Side-chain substitutions in a nanobody against ribosomal protein L25

The starting design was a 112-residue nanobody modelled against the 50S ribosomal protein L25 of Buchnera aphidicola, which it met with its CDR loops and one framework face.

Target sequence: MFVIHAEKRLQCGTNYSKRLRRVKNRIPIIVYGFKKSHICLSLDHDTIFNIYKKPKFHSNTITLVVSNEKYLVFLKSIQMHSFKLKILHIDFLYKP

Starting nanobody: EVQLVESGGGLVQAGGSLRLSCVASGITLRGLLLAWYRQPPGNERDWVATIFGRGTDYADSVKGRFTVSRDNAKNTLYLQMNSLEPEDTATYYCWDFNNRIWGQGTLVTVSS

In silico complex, binder last:
Amino acid sequence: MFVIHAEKRLQCGTNYSKRLRRVKNRIPIIVYGFKKSHICLSLDHDTIFNIYKKPKFHSNTITLVVSNEKYLVFLKSIQMHSFKLKILHIDFLYKP
Amino acid sequence: EVQLVESGGGLVQAGGSLRLSCVASGITLRGLLLAWYRQPPGNERDWVATIFGRGTDYADSVKGRFTVSRDNAKNTLYLQMNSLEPEDTATYYCWDFNNRIWGQGTLVTVSS
């Protein structure tokens, strides 16, 4: 069981995402699919960089906790920086 | 279909070396986030190394001894294992983060 604390983003755009990574060391994420509205969140980079190495992270249901709300999701994709080996962006799918 | 097939495992004495290969079919490894994992007998799979582009990262227990690399022309991921220790005994798996595919594994046994 993976429980990951996330924060809602006010902006989903590219420029905000660059500042988020550089200034706050957070990863922009998006949750979509299953005919639900997408949501833009952020995660702490170092937290997820330790978790992504665990095999069950890639196959199991993940609980994203945002304030008082919980979202059940699956990992869809991870985008990595090709030189620094840092996580740039994560896509999650809503659990059906 | 899409497959990852590991090879190169075997029995080796402590201090020895092995090179593992992971050959992909049905997908092109170029541009993928790839890793090696290992499962010691009776234990869960542990992360060993990750490669993406020119970036690599290693578990502390293997740093300086293991090297992950990729040959895009041969569509093959490698793990060079040097200075092997009995604690390195495990089934080694390659993993494709993008397509979420495990290989079948190759057994490495390191004897003292």
């Amino acid at each position: 069981m993976f429980v990951i604390h996330a924060e809602k983003r006010l902006q989903c755009g590219t420029n905000y995402s660059k500042r988020l990574r550089r200034v706050k060391n957070r990863i922009p994420i998006i949750v979509y699919g299953f005919k639900k509205s997408h949501i833009c969140l952020s995660l702490d980079h170092d937290t997820i960089f330790n978790i992504y190495k665990k095999p069950k992270f890639h196959s199991n249901t993940i609980t994203l906790v945002v304030s008082n709300e919980k979202y059940l999701v699956f990992l869809k994709s991870i985008q990595m920086h090709s030189f620094k080996l840092k996580i740039l962006h994560i896509d999650f799918l809503y659990k059906p | 279909e899409v497959q990852l097939v590991e090879s190169g495992g075997g029995l080796v004495q402590a201090g020895g070396s092995l090179r593992l290969s992971c050959v992909a079919s049905g997908i092109t490894l170029r541009g993928l986030l790839l890793a090696w994992y290992r499962q010691p007998p009776g234990n869960e799979r542990d992360w060993v190394a990750t490669i993406f582009g020119r970036g690599t990262d290693y578990a502390d227990s293997v740093k300086g001894r293991f090297t992950v690399s990729r040959d895009n022309a041969k569509n093959t991921l490698y793990l060079q294992m040097n200075s092997l220790e009995p604690e390195d005994t495990a089934t080694y798996y390659c993993w494709d983060f993008n397509n979420r595919i495990w290989g079948q594994g190759t057994l490495v046994t390191v004897s003292s």

Residues are numbered sequentially along each chain, with no antibody numbering scheme. All structures and effects described here came from comparing computed models, and none was measured.

The nanobody's framework lay against a helical stretch of the target. Tyr37 hydrogen-bonded to the backbone of target Lys53, Trp47 flanked that lysine, and Tyr37 and Trp102 touched target Pro55. From CDR2, Asp57 formed a salt bridge with the same lysine and Thr50 hydrogen-bonded to target Tyr52. The rest of the CDR2 contact followed the target's Met80 to Leu85 segment, with CDR1's Leu33 also reaching Met80. In CDR3, Trp95 and Phe97 met target His58, while Arg100 reached the strand carrying target Leu75 and Lys76. Each design was made from, and compared with, the best one so far, which I call the baseline.

Swapped into the baseline, Gly53→Glu/Arg100→Pro left predicted binding about the same. In CDR2, the glutamate leaned on target Ser82, which glycine had only grazed. In CDR3, proline gave up the arginine's hydrogen bonds to the backbone of target Leu75 and Lys76 and merely brushed His58. Binder Phe52 traded target His81 for Phe83, Lys84 and Leu85, and binder Gly55 lost its backbone hydrogen bond to Ser82. Gains and losses may have cancelled, but the two substitutions could not be separated. Neither was kept.

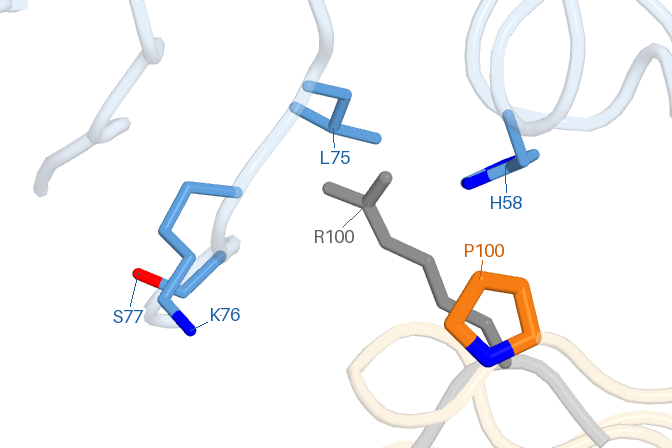
Arg100→Pro near target His58, Leu75, Lys76 and Ser77, with the old side chain in gray, the new one in orange and target residues in blue. Throughout, dashed lines are the polar contacts of just the one model drawn; the text counts only contacts that most of the models share.

The Arg100→Tyr design was predicted to lose a great deal of affinity. Arginine's long, flexible side chain suits the donation of hydrogen bonds to an exposed backbone like that of target Leu75 and Lys76. With tyrosine, the complex could not be modelled reliably. Since the proline design had done without those bonds, their loss may not be the whole story, and the bulky ring may also have been hard to accommodate.

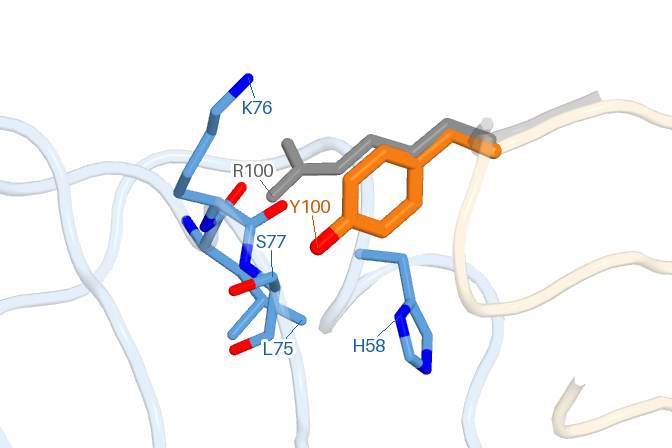
Arg100→Tyr beside target His58, Leu75, Lys76 and Ser77.

Engineered into CDR2, Phe52→Tyr loosened predicted binding. The phenylalanine had rested against target Met80, His81 and Ser82. The tyrosine kept Met80, turned toward Lys84 and Leu85, and hydrogen-bonded to the Leu85 backbone. Meanwhile, binder Thr50 lost its bond to target Tyr52, and binder Gly55 its bond to Ser82. I suspect that making room for the hydroxyl disturbed CDR2 by more than the new bond repaid.

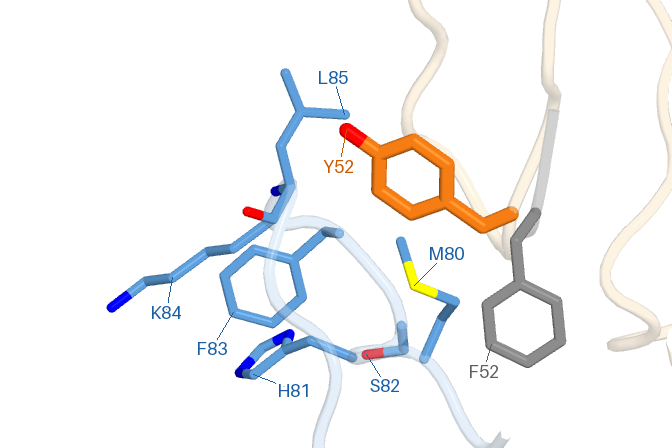
Phe52→Tyr along the target segment from Met80 to Leu85.

What Phe97→Leu did was lower the predicted affinity. This CDR3 ring had lain against target Tyr52 and His58, and the leucine design gave no dependable docking arrangement from which to read new contacts. A shorter, branched side chain may cover those two aromatic residues less well.

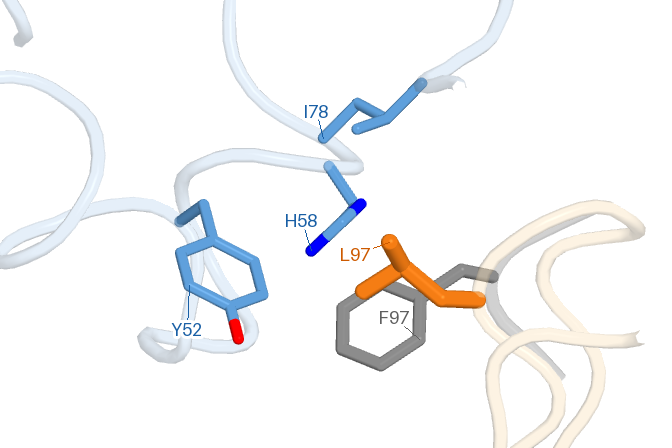
Phe97→Leu near target Tyr52, His58 and Ile78.

The Asp57→Asn design was a much weaker binder than the baseline in the prediction. The CDR2 aspartate had paired with target Lys53 and touched Leu85, whereas the asparagine design could not be placed on the target with any certainty. Asparagine is almost the same size and shape but carries no charge, which points to the salt bridge as the important feature.

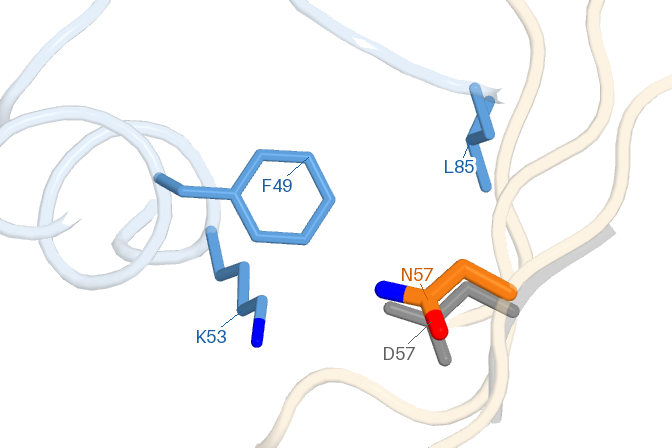
Arrangement of Asp57→Asn among target Phe49, Lys53 and Leu85.

Introducing Arg54→Gln made no real difference to predicted binding. Both side chains lay against target Phe83, and both residues made a main-chain hydrogen bond with Ser82. That bond needs no particular side chain, and the positive charge seemed dispensable at this CDR2 position. The starting design remained the baseline.

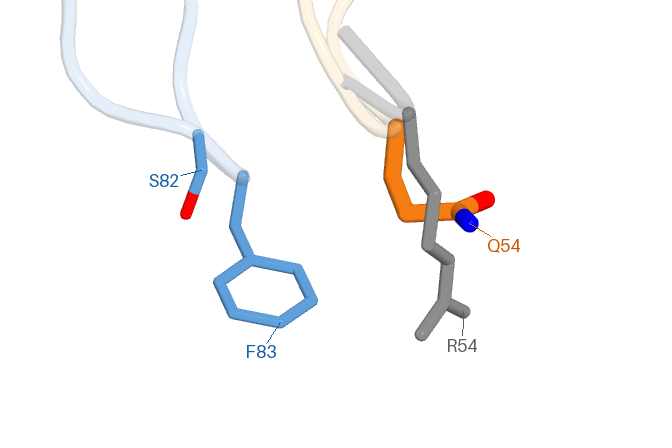
Arg54→Gln next to target Ser82 and Phe83.

With Thr56→Ile, the nanobody was expected to gain affinity. Threonine and isoleucine alike made only glancing contact with target Leu85, so the contacts did not explain the gain. Isoleucine keeps threonine's β-branching while removing its hydroxyl, which might suit the edge of a nonpolar patch or steady CDR2. This design became the baseline.

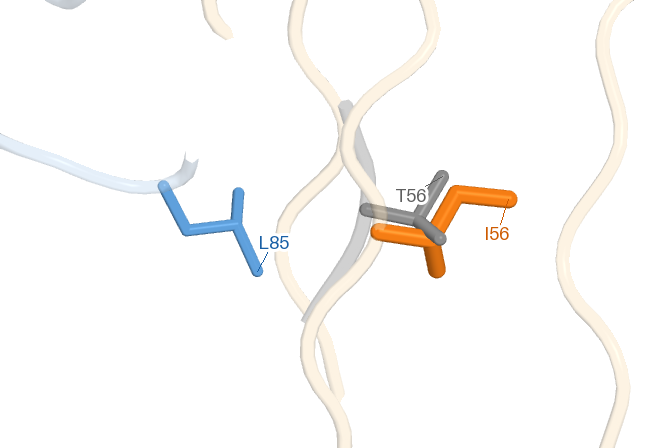
Thr56→Ile beside target Leu85.

Built into that baseline, Phe52→Leu sharply weakened predicted binding. The ring's contacts with target Met80, His81 and Ser82 gave way to a model with no trustworthy placement. Leucine is still hydrophobic, so greasiness alone was apparently insufficient. Together with the tyrosine result, this suggested a site that prefers a broad, flat ring without a polar tip.

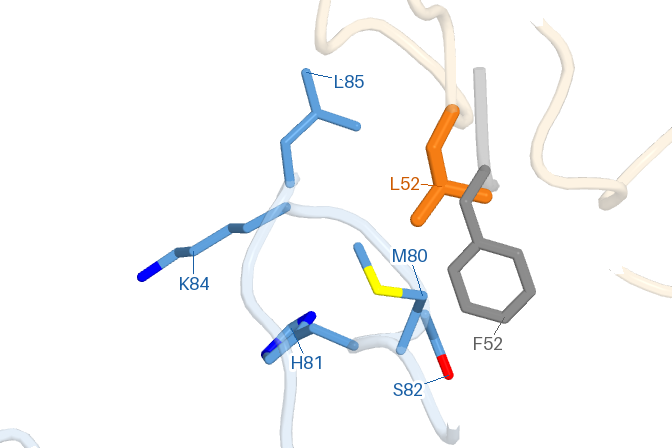
Phe52→Leu with target Met80, His81, Ser82, Lys84 and Leu85.

The effect of Gly53→Leu was to reduce computed affinity. Despite its bulk, leucine only skimmed target Ser82, just as glycine had. It may have cost the CDR2 turn some of glycine's backbone freedom while adding no useful packing, although the earlier glutamate design showed that a side chain could be tolerated here in another context.

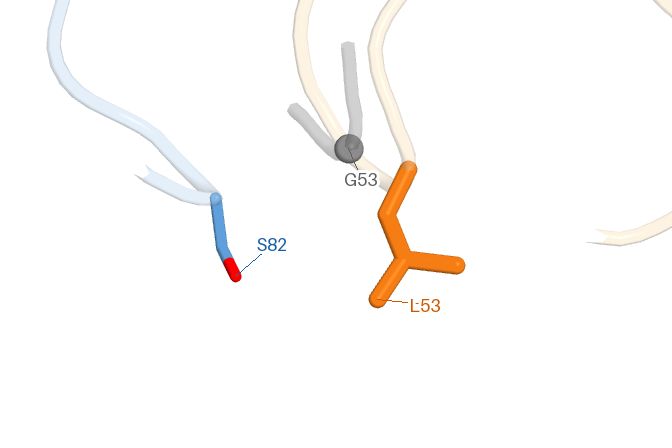
Gly53→Leu near target Ser82.

The Trp95→Phe/Phe97→Met design was a stronger predicted binder than the baseline. The partners of these CDR3 residues stayed the same: position 95 met target His58, and position 97 met target Tyr52 and His58. A smaller ring beside a flexible methionine may have fitted that surface more comfortably, and methionine's unbranched chain and polarizable sulfur generally sit well against aromatic rings. The credit belongs to the pair, and both were carried forward with Ile56.

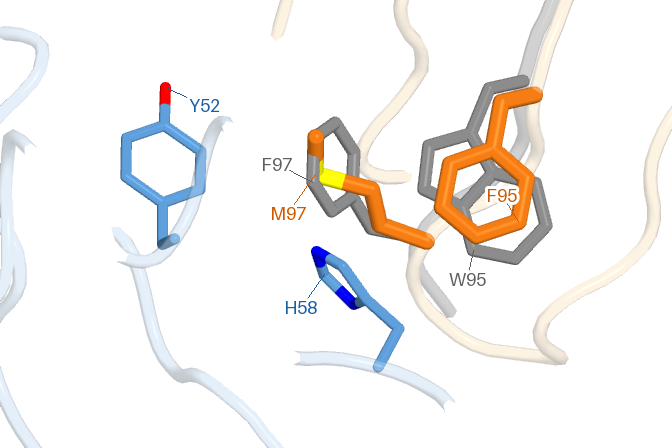
Trp95→Phe/Phe97→Met against target Tyr52 and His58.

Put into this baseline, the reversion Ile56→Thr impaired predicted binding. Position 56 again scarcely reached target Leu85 with either side chain. Nearby, however, binder Thr50 lost its hydrogen bond to target Tyr52, and binder Phe52 moved from His81 and Ser82 toward Phe83, Lys84 and Leu85. Isoleucine had now been preferred in two backgrounds, perhaps through an indirect effect on how CDR2 sat, and it stayed.

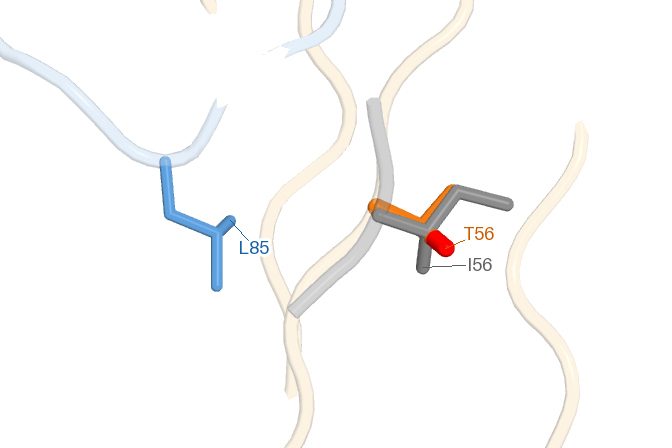
Ile56→Thr beside target Leu85.

Arg54→Tyr/Arg100→His was predicted to cost the nanobody affinity. Tyr54 kept the main-chain bond to target Ser82. His100 touched target His58, as the arginine did in this baseline, and also Leu75, but it made no hydrogen bonds to the Leu75 and Lys76 backbone. Binder Phe52 again shifted toward Phe83, Lys84 and Leu85. Histidine's shorter reach is a plausible cause, though the tyrosine could equally have contributed.

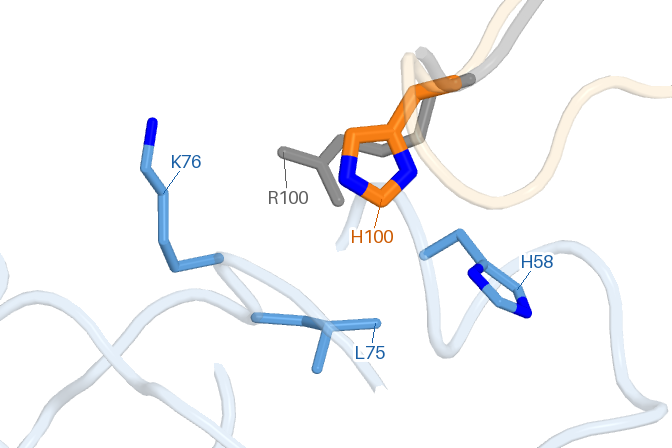
Arg100→His near target His58, Leu75 and Lys76.

Engineered into the baseline, Asp57→Ile greatly loosened modelled binding. No convincing complex emerged once the aspartate was gone. Isoleucine might seem a good neighbor for target Leu85, but it offers nothing to the charged end of Lys53. With both a polar and a nonpolar replacement faring badly, the negative charge looked like the requirement.

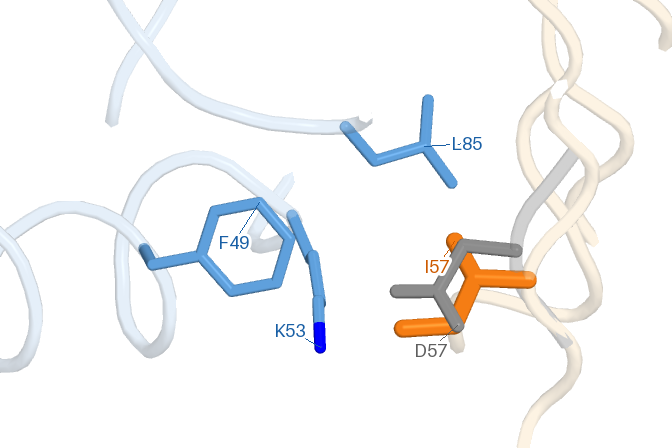
Asp57→Ile among target Phe49, Lys53 and Leu85.

Combining Phe52→Tyr/Met97→Leu lowered predicted affinity substantially. The binder's new tyrosine left target Met80, His81 and Ser82 for Phe83, Lys84 and Leu85, while Leu97 retained methionine's contacts with target Tyr52 and His58. Each incoming residue had been unfavorable alone in the starting design, so both may have contributed. Losing the ring's contact with Met80 could have mattered, but this design did not isolate that effect.

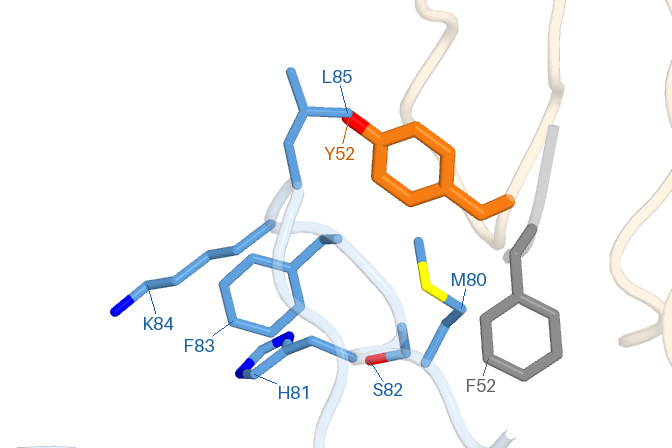
Phe52→Tyr along target Met80 through Leu85.

The Gly53→Ala design was computed to bind far more weakly than the baseline. Alanine made fuller contact with target Ser82, and binder Arg45 picked up target Pro55. However, binder Leu33 lost target Ile78, and binder Phe52 exchanged His81 and Ser82 for Leu85. That spread of changes suggested a subtle reseating of the nanobody. Side-chain size cannot account for it simply, since the larger leucine had cost less and glutamate, alongside Pro100, had been tolerated.

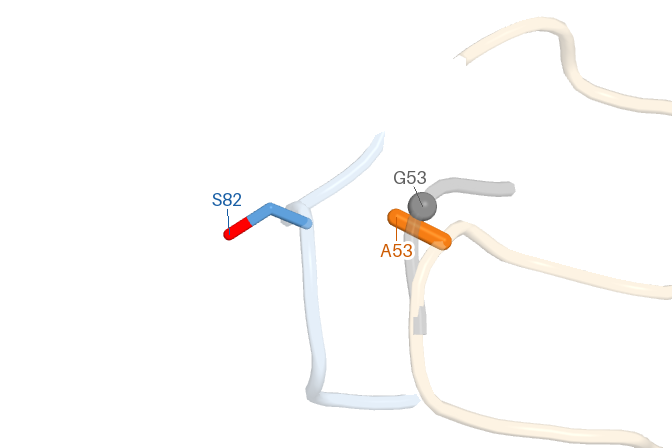
Gly53→Ala next to target Ser82.

Swapped into CDR1, Leu32→Gly boosted predicted binding. Neither residue made a consistent contact with the target. Binder Phe52 released His81 and Ser82 and settled against Phe83, Lys84 and Leu85 while keeping Met80, but similar shifts had appeared in weaker designs, so this did not explain the gain. Removing the leucine may have given the neighboring loops room to adjust. The substitution was kept.

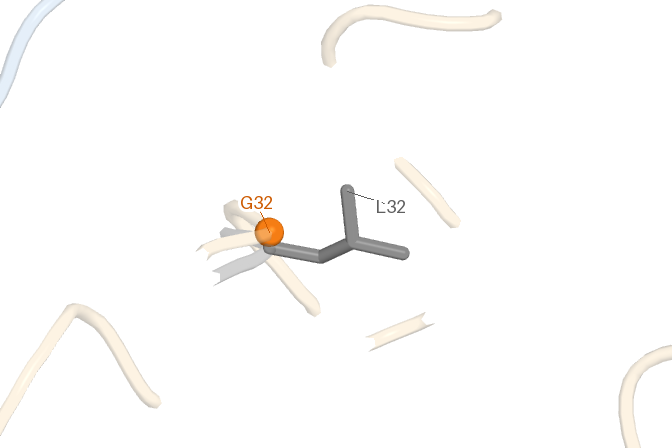
Leu32→Gly, with no target residue close enough to be drawn.

The best design overall therefore carried Leu32→Gly/Thr56→Ile/Trp95→Phe/Phe97→Met. It was predicted to bind far better than the starting nanobody, and its interface was modelled with confidence. In that model, binder Asn98 also lay against target Ser77 and hydrogen-bonded to the Ile78 backbone.

Final nanobody: EVQLVESGGGLVQAGGSLRLSCVASGITLRGGLLAWYRQPPGNERDWVATIFGRGIDYADSVKGRFTVSRDNAKNTLYLQMNSLEPEDTATYYCFDMNNRIWGQGTLVTVSS

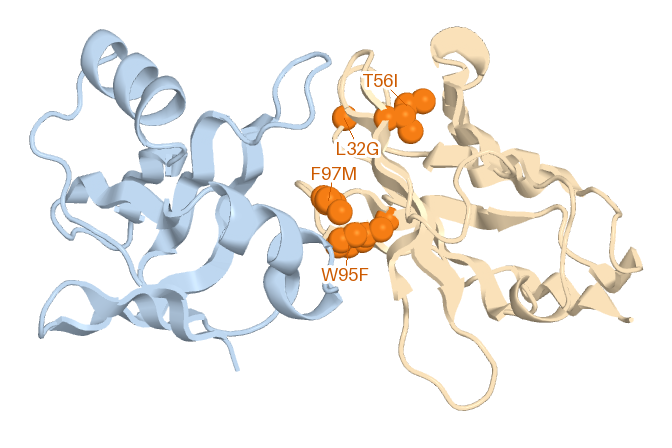
The final complex, with the target in pale blue, the nanobody in pale orange and the side chains that differ from the start as orange spheres.

For this target, the predictions favor an aspartate at binder position 57 to pair with target Lys53, and a phenylalanine at 52 to cover the segment from target Met80 to Leu85. Against target Tyr52 and His58, they favor Phe95 and Met97 together. Arginine is the best-supported choice at 100, where it reaches the target backbone, although one paired design managed without it. Position 54 bonds through its main chain and accepts glutamine as well as arginine. At the margins, the models prefer isoleucine at 56 and glycine at 32 and 53. The binder's Leu33, Tyr37, Trp47, Thr50 and Trp102 also support the interface, but were never varied.

The predictions argue against neutralizing position 57, using leucine or tyrosine at 52, using leucine at 97, putting tyrosine at 100, or placing alanine or leucine at 53. They also caution against judging a substitution by the contacts it adds, since none of those retained gave its own position a new partner on the target.